# Editing a minibinder against a DUF4926 domain

The binder covers a patch of beta strands and neighbouring loops on a DUF4926 domain-containing protein from Bacteroidota. This surface mixes hydrophobic side chains with acidic ones and offers backbone groups for hydrogen bonding. The 83-residue minibinder meets it mainly through its second helix and third strand.

Target sequence: MEALRVHDPMGLTAPLPEYNLRRGEIGVIVDIGPENQYLVEFVGKNGIPYAMPTIHINNLMKVFLQADLL

Starting binder: PIKRLDKPEDFGPYLAEGIKKLMATGDPFTVIVPAEHAQAFAKPGIDAVKAVRDEYPIFLNMIRAPEGDEDLAAFTFRPAKPN

The two are predicted to dock like this:
Amino acid sequence: MEALRVHDPMGLTAPLPEYNLRRGEIGVIVDIGPENQYLVEFVGKNGIPYAMPTIHINNLMKVFLQADLL
Amino acid sequence: PIKRLDKPEDFGPYLAEGIKKLMATGDPFTVIVPAEHAQAFAKPGIDAVKAVRDEYPIFLNMIRAPEGDEDLAAFTFRPAKPN
Repeated sequence: MEALRVHDPMGLTAPLPEYNLRRGEIGVIVDIGPENQYLVEFVGKNGIPYAMPTIHINNLMKVFLQADLL
Repeated sequence: PIKRLDKPEDFGPYLAEGIKKLMATGDPFTVIVPAEHAQAFAKPGIDAVKAVRDEYPIFLNMIRAPEGDEDLAAFTFRPAKPN
């Protein structure tokens, strides 16, 4: 089952222009909110978050990292 | 209200007061921190929202908000269900 959890990597299925995020951007769930809303953290190369929007599940897809597939 | 906090030791106390006021009034609030402290604020911010979620659901959002030469992060807290 694909229950979503904190720390799961997620991809955007639609852009969020107000956050300067494009479809396909990958972030990590940091909190599970009400009404199928998830707080997702998008982190730059220096480890500093550059956006942390609350996103409805319909605009997210679970991403499987290479280690998870092996 | 919008408040700039520069020091991590101020994050917890301000969050506690901010959440309390939001629960009492329904008014959103925003905390601005230097971007280098964004993760240090995010942790207690998420914890504060989780602590009241069963009684008063709150959405937290953060966006980078540069101001002149400063790299800042703006965390907004608002009621999940306005009535």

All structures and outcomes here are computed, and none has been checked by experiment. Every edit is in the binder, and each variant is built on and compared with the current lead, initially the starting binder.

## p.Ile46Tyr and p.Phe59Tyr

How do tyrosines fare in helix 2 and strand 3? The pair is predicted to diminish binding. In the current lead, Ile46 rests against the target's Val30, Asp31 and Leu39, and Phe59 against its Pro34, Gln37 and Thr54. The variant cannot be placed reliably, perhaps because these snug sites lack room for added bulk or a hydroxyl.

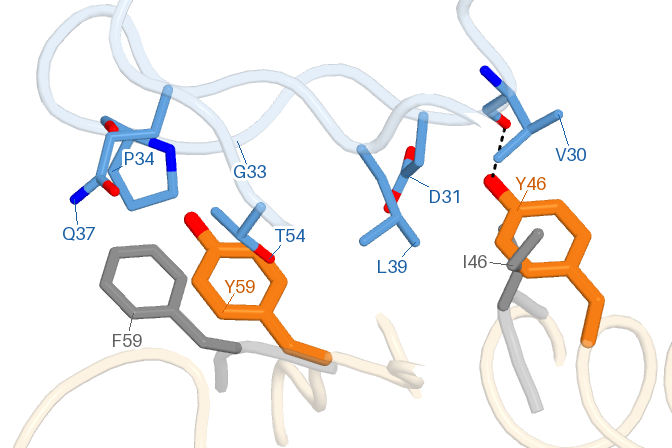
p.Ile46Tyr and p.Phe59Tyr near target Val30, Asp31, Pro34, Leu39 and Thr54, with old side chains gray, new ones orange and target residues blue. Only one of the repeated predictions is pictured each time, with dashes for its possible hydrogen bonds; the text follows the consensus of the predictions, so the two can differ.

## p.Arg53Gln and p.Ala80Arg

What if helix 2 loses an arginine and a loop gains one? This is predicted to diminish binding. Binder Arg53 forms a salt bridge with target Asp31 and a hydrogen bond to the backbone of target Ile32, whereas Ala80 only grazes target Pro34. Neutral glutamine cannot form that bridge, which may explain why no dependable complex emerges.

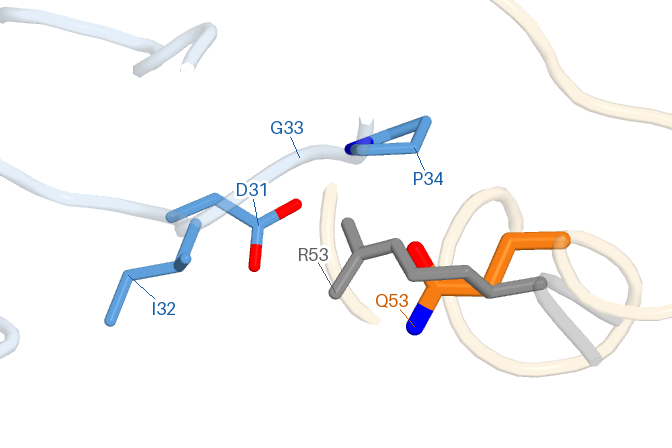
p.Arg53Gln beside target Asp31, Ile32 and Pro34.

## p.Leu60Ile and p.Arg64Phe

What do two hydrophobic replacements do in strand 3? Together they are predicted to diminish binding. Binder Leu60 nestles against target Leu39 and Met52, and Arg64 hydrogen-bonds to the backbone of target Pro49. The variant's position is uncertain. Isoleucine branches earlier than leucine and phenylalanine has no side-chain donor, so either could disturb the fit.

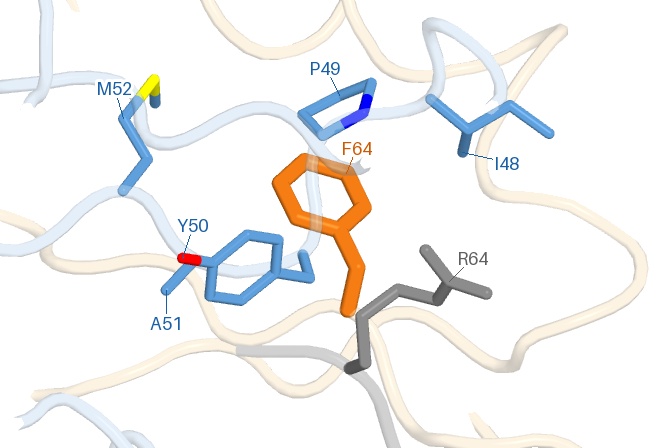
p.Arg64Phe beside target Ile48, Pro49 and Tyr50.

## p.Ile46Ala, p.Pro57Val, p.Phe59Leu and p.Arg64Ile

How does the binder respond to four aliphatic replacements? They are predicted to diminish binding, leaving no trustworthy model of the complex. Shrinking binder Ile46 and Phe59 probably hollows out their packing on target Leu39 and Pro34, respectively. The loop beside target Pro34 also loses a stiffening proline, and Arg64 its hydrogen-bonding side chain.

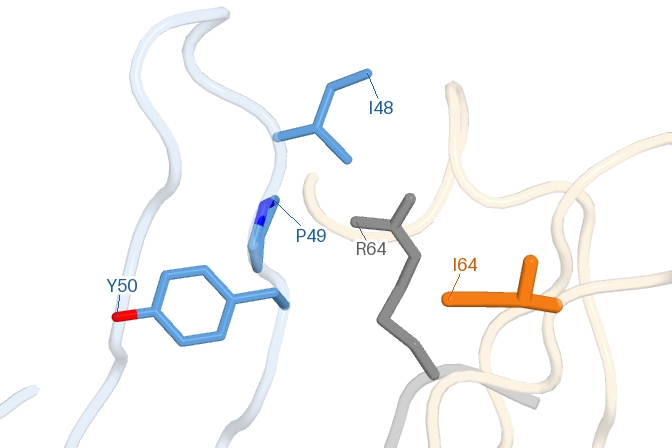
p.Arg64Ile near target Ile48, Pro49 and Tyr50, with the variant laid onto the earlier design's pose.

## p.Val49Ile and p.Lys50Arg

Do two conservative edits in helix 2 matter? They are predicted to boost binding, and this variant becomes the current lead. Binder Lys50 simply leans on target Asp31, but Arg50 forms a salt bridge with it and hydrogen-bonds to the backbone of target Val30. Arginine's broad, donor-rich tip is the likely reason, since binder position 49 only brushes that aspartate before and after.

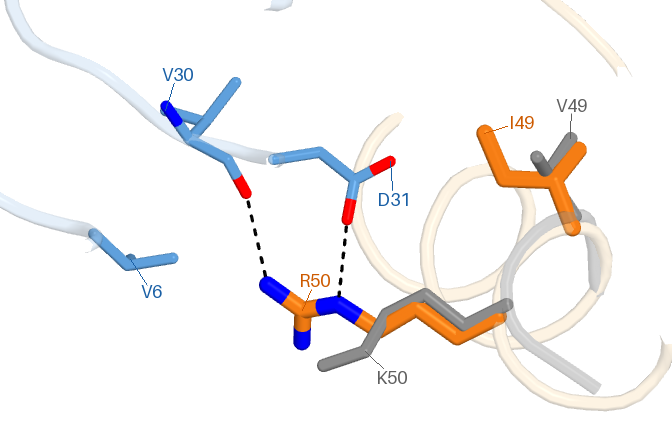
p.Lys50Arg and p.Val49Ile near target Val6, Val30 and Asp31.

## p.Arg64Ile and p.Asn83Lys

What follows from editing strand 3 and the binder's last residue? The combination is predicted to diminish binding. Binder Ile64 still lies against target Tyr50 and gains a backbone hydrogen bond with it, but lacks arginine's bond to target Pro49. Binder Ala38 also loses touch with that proline. These losses may outweigh a new salt bridge from binder Lys81 to target Glu35; position 83 makes no lasting contact.

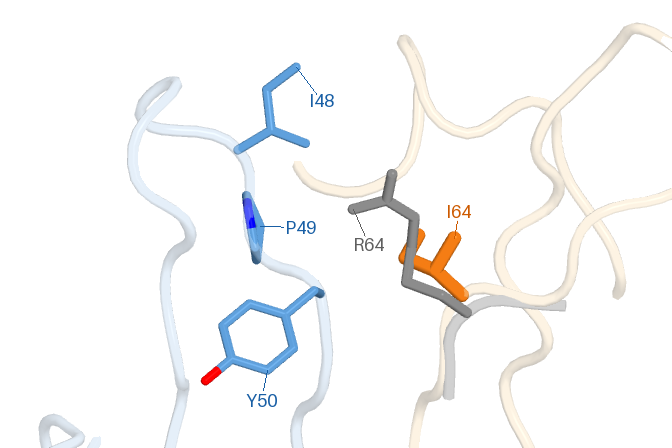
p.Arg64Ile beside target Ile48, Pro49 and Tyr50.

## p.Ile49Val, p.Arg50Lys, p.Arg53Pro and p.Asn61Asp

What if two reversions accompany a proline and an aspartate? The set is predicted to diminish binding sharply, and no clear docking arrangement remains. Both binder arginines that pair with target Asp31 are gone, and proline may distort helix 2. Binder Asn61, which hydrogen-bonds to target Tyr19 and Thr54, changes too, so the cause cannot be isolated.

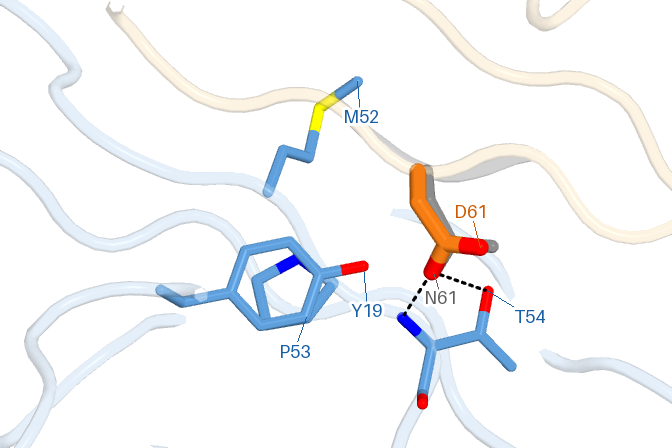
p.Asn61Asp near target Tyr19, Pro53 and Thr54.

## p.Ala35Leu and p.Asn61Gln

What comes of longer side chains in a loop and strand 3? They are predicted to diminish binding, although binder Leu35 now packs against target Ile48. Gln61 keeps asparagine's hydrogen bond to target Tyr19 but loses its contact with target Pro53 and its bond to the Thr54 backbone, suggesting that it is too long. Binder Ala38 and Arg64 also let go of target Pro49.

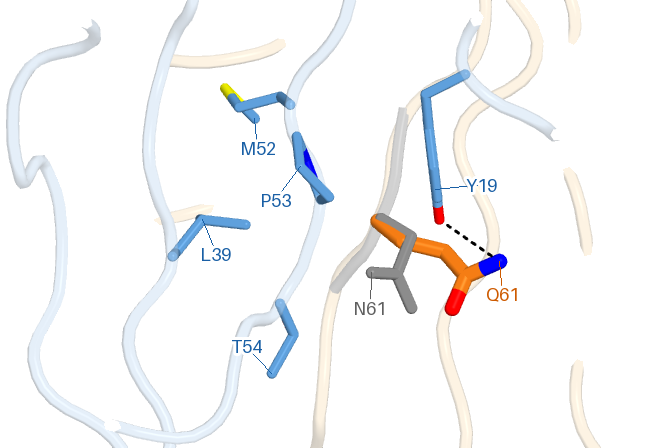
p.Asn61Gln near target Tyr19, Pro53 and Thr54.

## p.Ala42Lys and p.Ala73Tyr

What happens when alanines grow in helix 2 and strand 4? These edits are predicted to boost binding, and both pass into the current lead. Binder Lys42 retains alanine's packing on target Met52 while reaching target Glu41 for a salt bridge. Tyr73 hydrogen-bonds to the backbone of target Pro49, where alanine makes no stable contact. Binder Arg64 trades its own bond to that proline for backbone pairing with target Tyr50. Either edit could supply the gain.

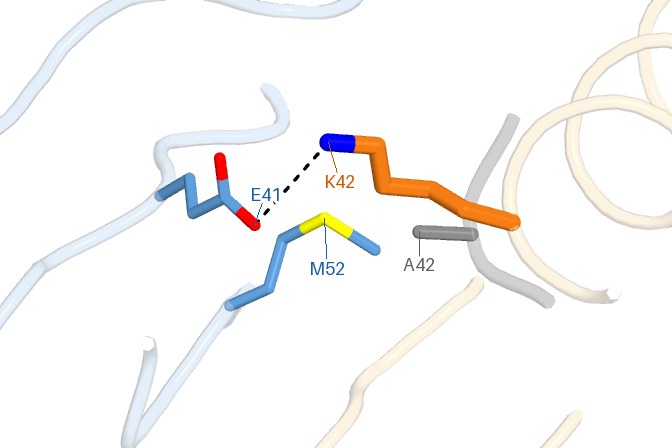
p.Ala42Lys beside target Glu41 and Met52.

## p.Ile46Val, p.Phe59Trp, p.Leu60Glu and p.Asn61Glu

How do two size changes and two glutamates fare? A large drop follows: they are predicted to diminish binding severely, with no credible complex. Glutamate at binder position 60 would put a charge where leucine meets the target's hydrophobic Leu39 and Met52. Glu61 may also overreach as glutamine seems to, while Val46 and Trp59 reshape established packing.

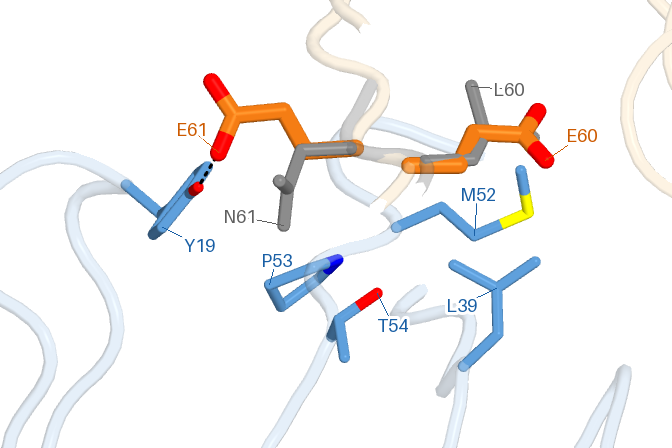
p.Asn61Glu and p.Leu60Glu near target Tyr19, Leu39, Met52 and Thr54.

## p.Lys42Asn, p.Arg53Leu, p.Arg64Val and p.Tyr73Ile

What if three positive charges and a tyrosine are replaced? The variant is predicted to diminish binding greatly, and its placement is unresolved. The new side chains cannot reproduce the salt bridges from binder Lys42 and Arg53 to target Glu41 and Asp31, or the hydrogen bond from Tyr73 to target Pro49. These combined losses probably matter.

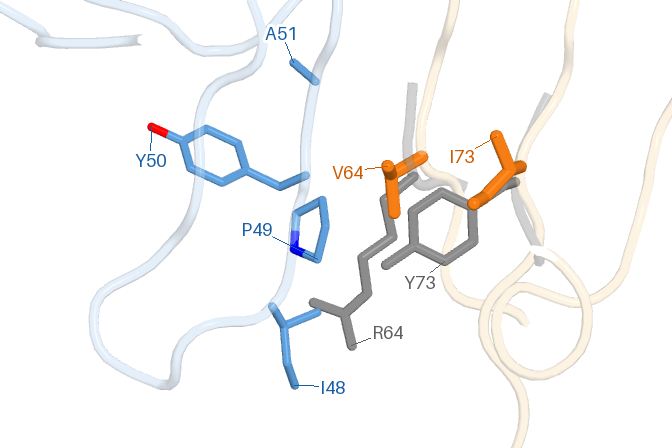
p.Arg64Val and p.Tyr73Ile near target Pro49 and Tyr50, with the variant laid onto the earlier design's pose.

## p.Tyr14Phe, p.Ala38Leu, p.Asn61Asp and p.Asn83Gln

Where do four scattered edits take the design? They are predicted to boost binding, giving a new current lead. Binder Leu38 reaches target Pro49, which alanine no longer touches, and Tyr73 now packs there too. Asp61 loses contact with target Tyr19 but keeps the target's Pro53 and Thr54 as partners. Binder positions 14 and 83 have no regular partner, so fuller coverage of Pro49 is a plausible explanation.

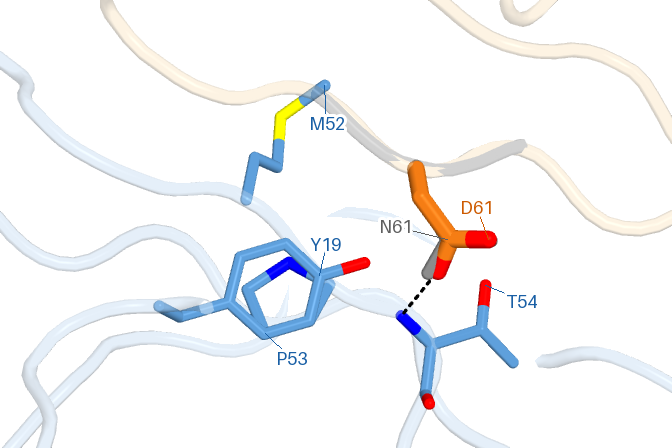
p.Asn61Asp near target Tyr19, Pro53 and Thr54.

## p.Ala40Glu and p.Glu70Asp

Do acidic replacements in helix 2 and a loop register? Predicted binding is essentially unchanged, and the current lead stays. Neither binder position engages the target consistently, before or after, so the added charge probably finds no partner.

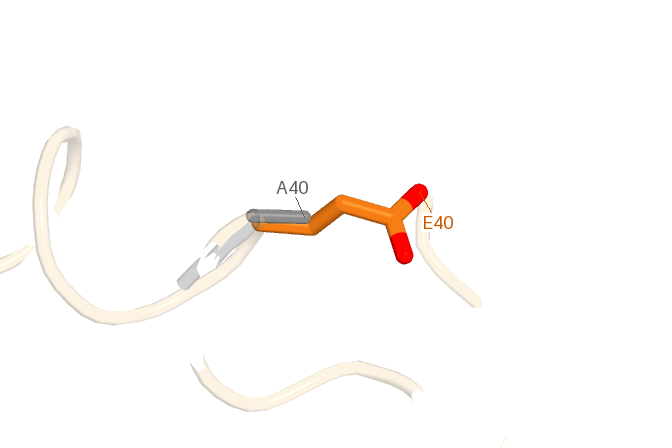
p.Ala40Glu, with no target residue close enough to draw.

## p.Asp47Glu and p.Lys81Pro

What about a longer acid in helix 2 and a proline near the terminus? Predicted binding holds about level, so neither is kept. Binder position 47 remains outside the interface. Pro81 exchanges lysine's glancing contact with target Glu35 for packing on target Gln37, and binder Asp61 gains a hydrogen bond to target Tyr19. These extra contacts bring no evident benefit.

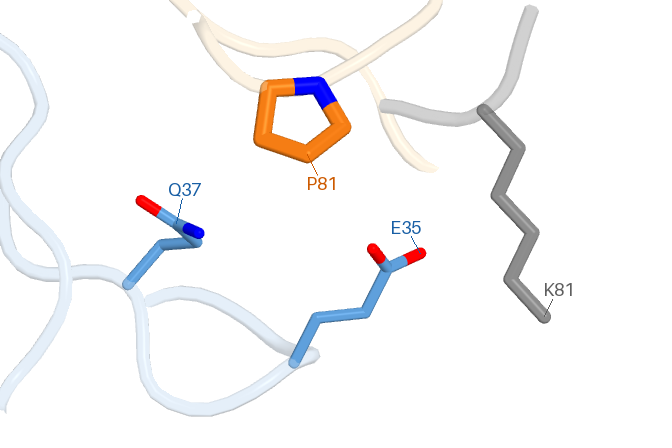
p.Lys81Pro near target Glu35 and Gln37, with the old binder laid onto the new pose.

## p.Arg50Tyr, p.Phe59Tyr, p.Met62Ile and p.Phe75Ile

How do two tyrosines and two isoleucines fit? They are predicted to diminish binding markedly, and the model settles on no reliable arrangement. Binder Arg50 gives up the charge it presents to target Asp31, and Phe59 again gains a hydroxyl. Branched isoleucine may also fit poorly where flexible Met62 lies across target Ala51 and Met52. Binder Phe75 scarcely meets the target.

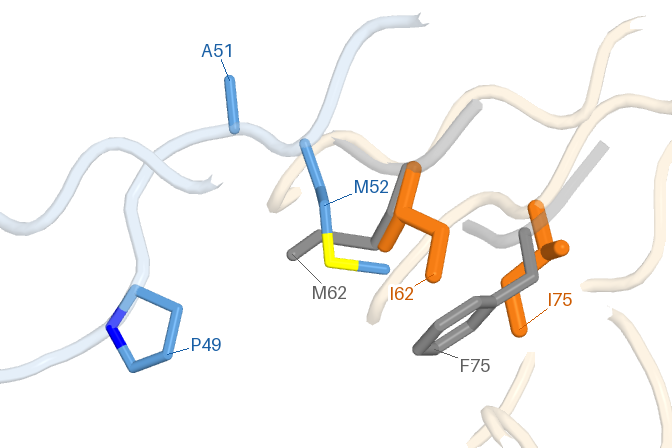
p.Met62Ile and p.Phe75Ile near target Pro49, Ala51 and Met52.

## p.Glu17Asn and p.His37Thr

Do small polar residues in helix 1 and a loop make a difference? Predicted binding stays much the same, and the current lead is retained. Both binder positions lack persistent target contacts with either side chain, consistent with that indifference.

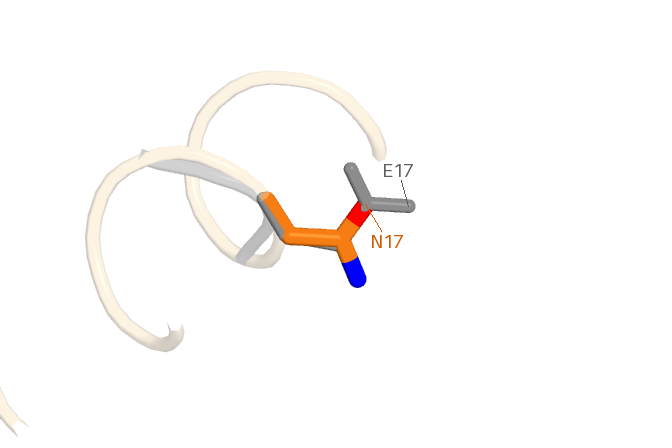
p.Glu17Asn, with no target residue near enough to show.

## p.Pro57Thr, p.Phe59Thr, p.Ile63Val and p.Phe75Tyr

What results from three small, branched residues and a tyrosine? The group is predicted to diminish binding steeply, leaving the binder's position in doubt. Binder Pro57 and Phe59 both cover target Pro34, and Ile63 rests on target Tyr19. Their replacements offer less hydrophobic surface, which probably matters more than the edit at peripheral Phe75.

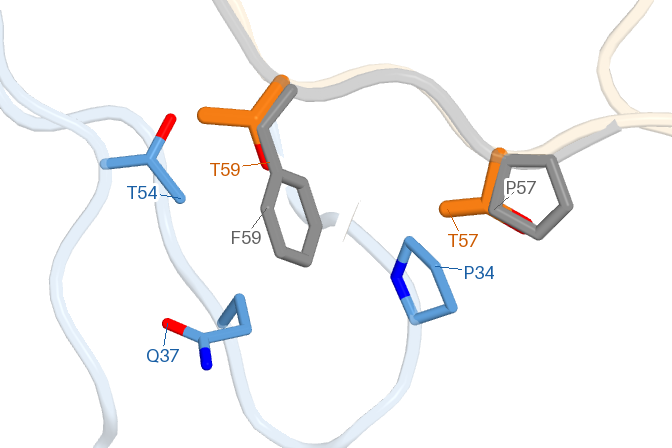
p.Phe59Thr and p.Pro57Thr near target Pro34, Gln37 and Thr54, with the variant laid onto the earlier design's pose.

## What this target wants from a binder

The best design carries p.Tyr14Phe, p.Ala38Leu, p.Ala42Lys, p.Val49Ile, p.Lys50Arg, p.Asn61Asp, p.Ala73Tyr and p.Asn83Gln. It is predicted to bind far better than the starting binder, with a confidently modelled interface.

Final binder: PIKRLDKPEDFGPFLAEGIKKLMATGDPFTVIVPAEHLQAFKKPGIDAIRAVRDEYPIFLDMIRAPEGDEDLYAFTFRPAKPQ

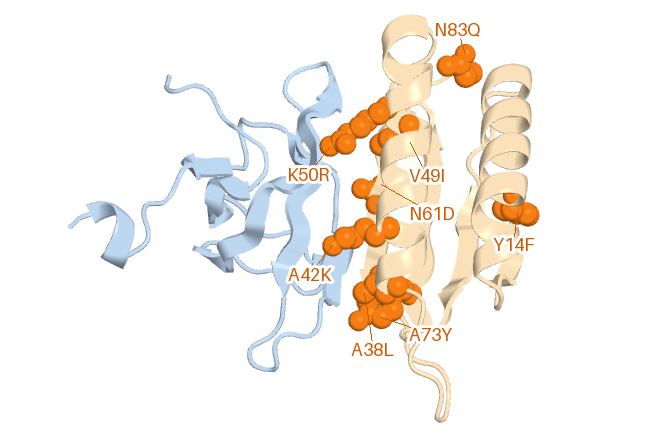
The final complex, with the target pale blue, the binder pale orange and side chains that differ from the start as orange spheres.

Because edits always come in groups, single-position preferences are inferences. The predictions favor long, positive side chains on helix 2: Arg50 and Arg53 facing target Asp31, and Lys42 facing target Glu41. They also favor hydrophobic packing, with binder Ile46 and Leu60 on target Leu39, Phe59 on target Pro34, Met62 on target Met52 and Ile63 on target Tyr19.

Strand 3 is anchored by backbone hydrogen bonds from binder positions 60, 62 and 64 to target Thr54, Met52 and Tyr50. Binder position 61 appears to suit short asparagine or aspartate, while Leu38 and Tyr73 provide nonpolar cover and a hydrogen-bond donor for target Pro49.

The predictions argue against removing the helix's salt bridges, resizing binder Ile46 or Phe59, putting charge at position 60, lengthening position 61, or making Arg64 hydrophobic. Edits confined to positions away from the interface are expected to change little.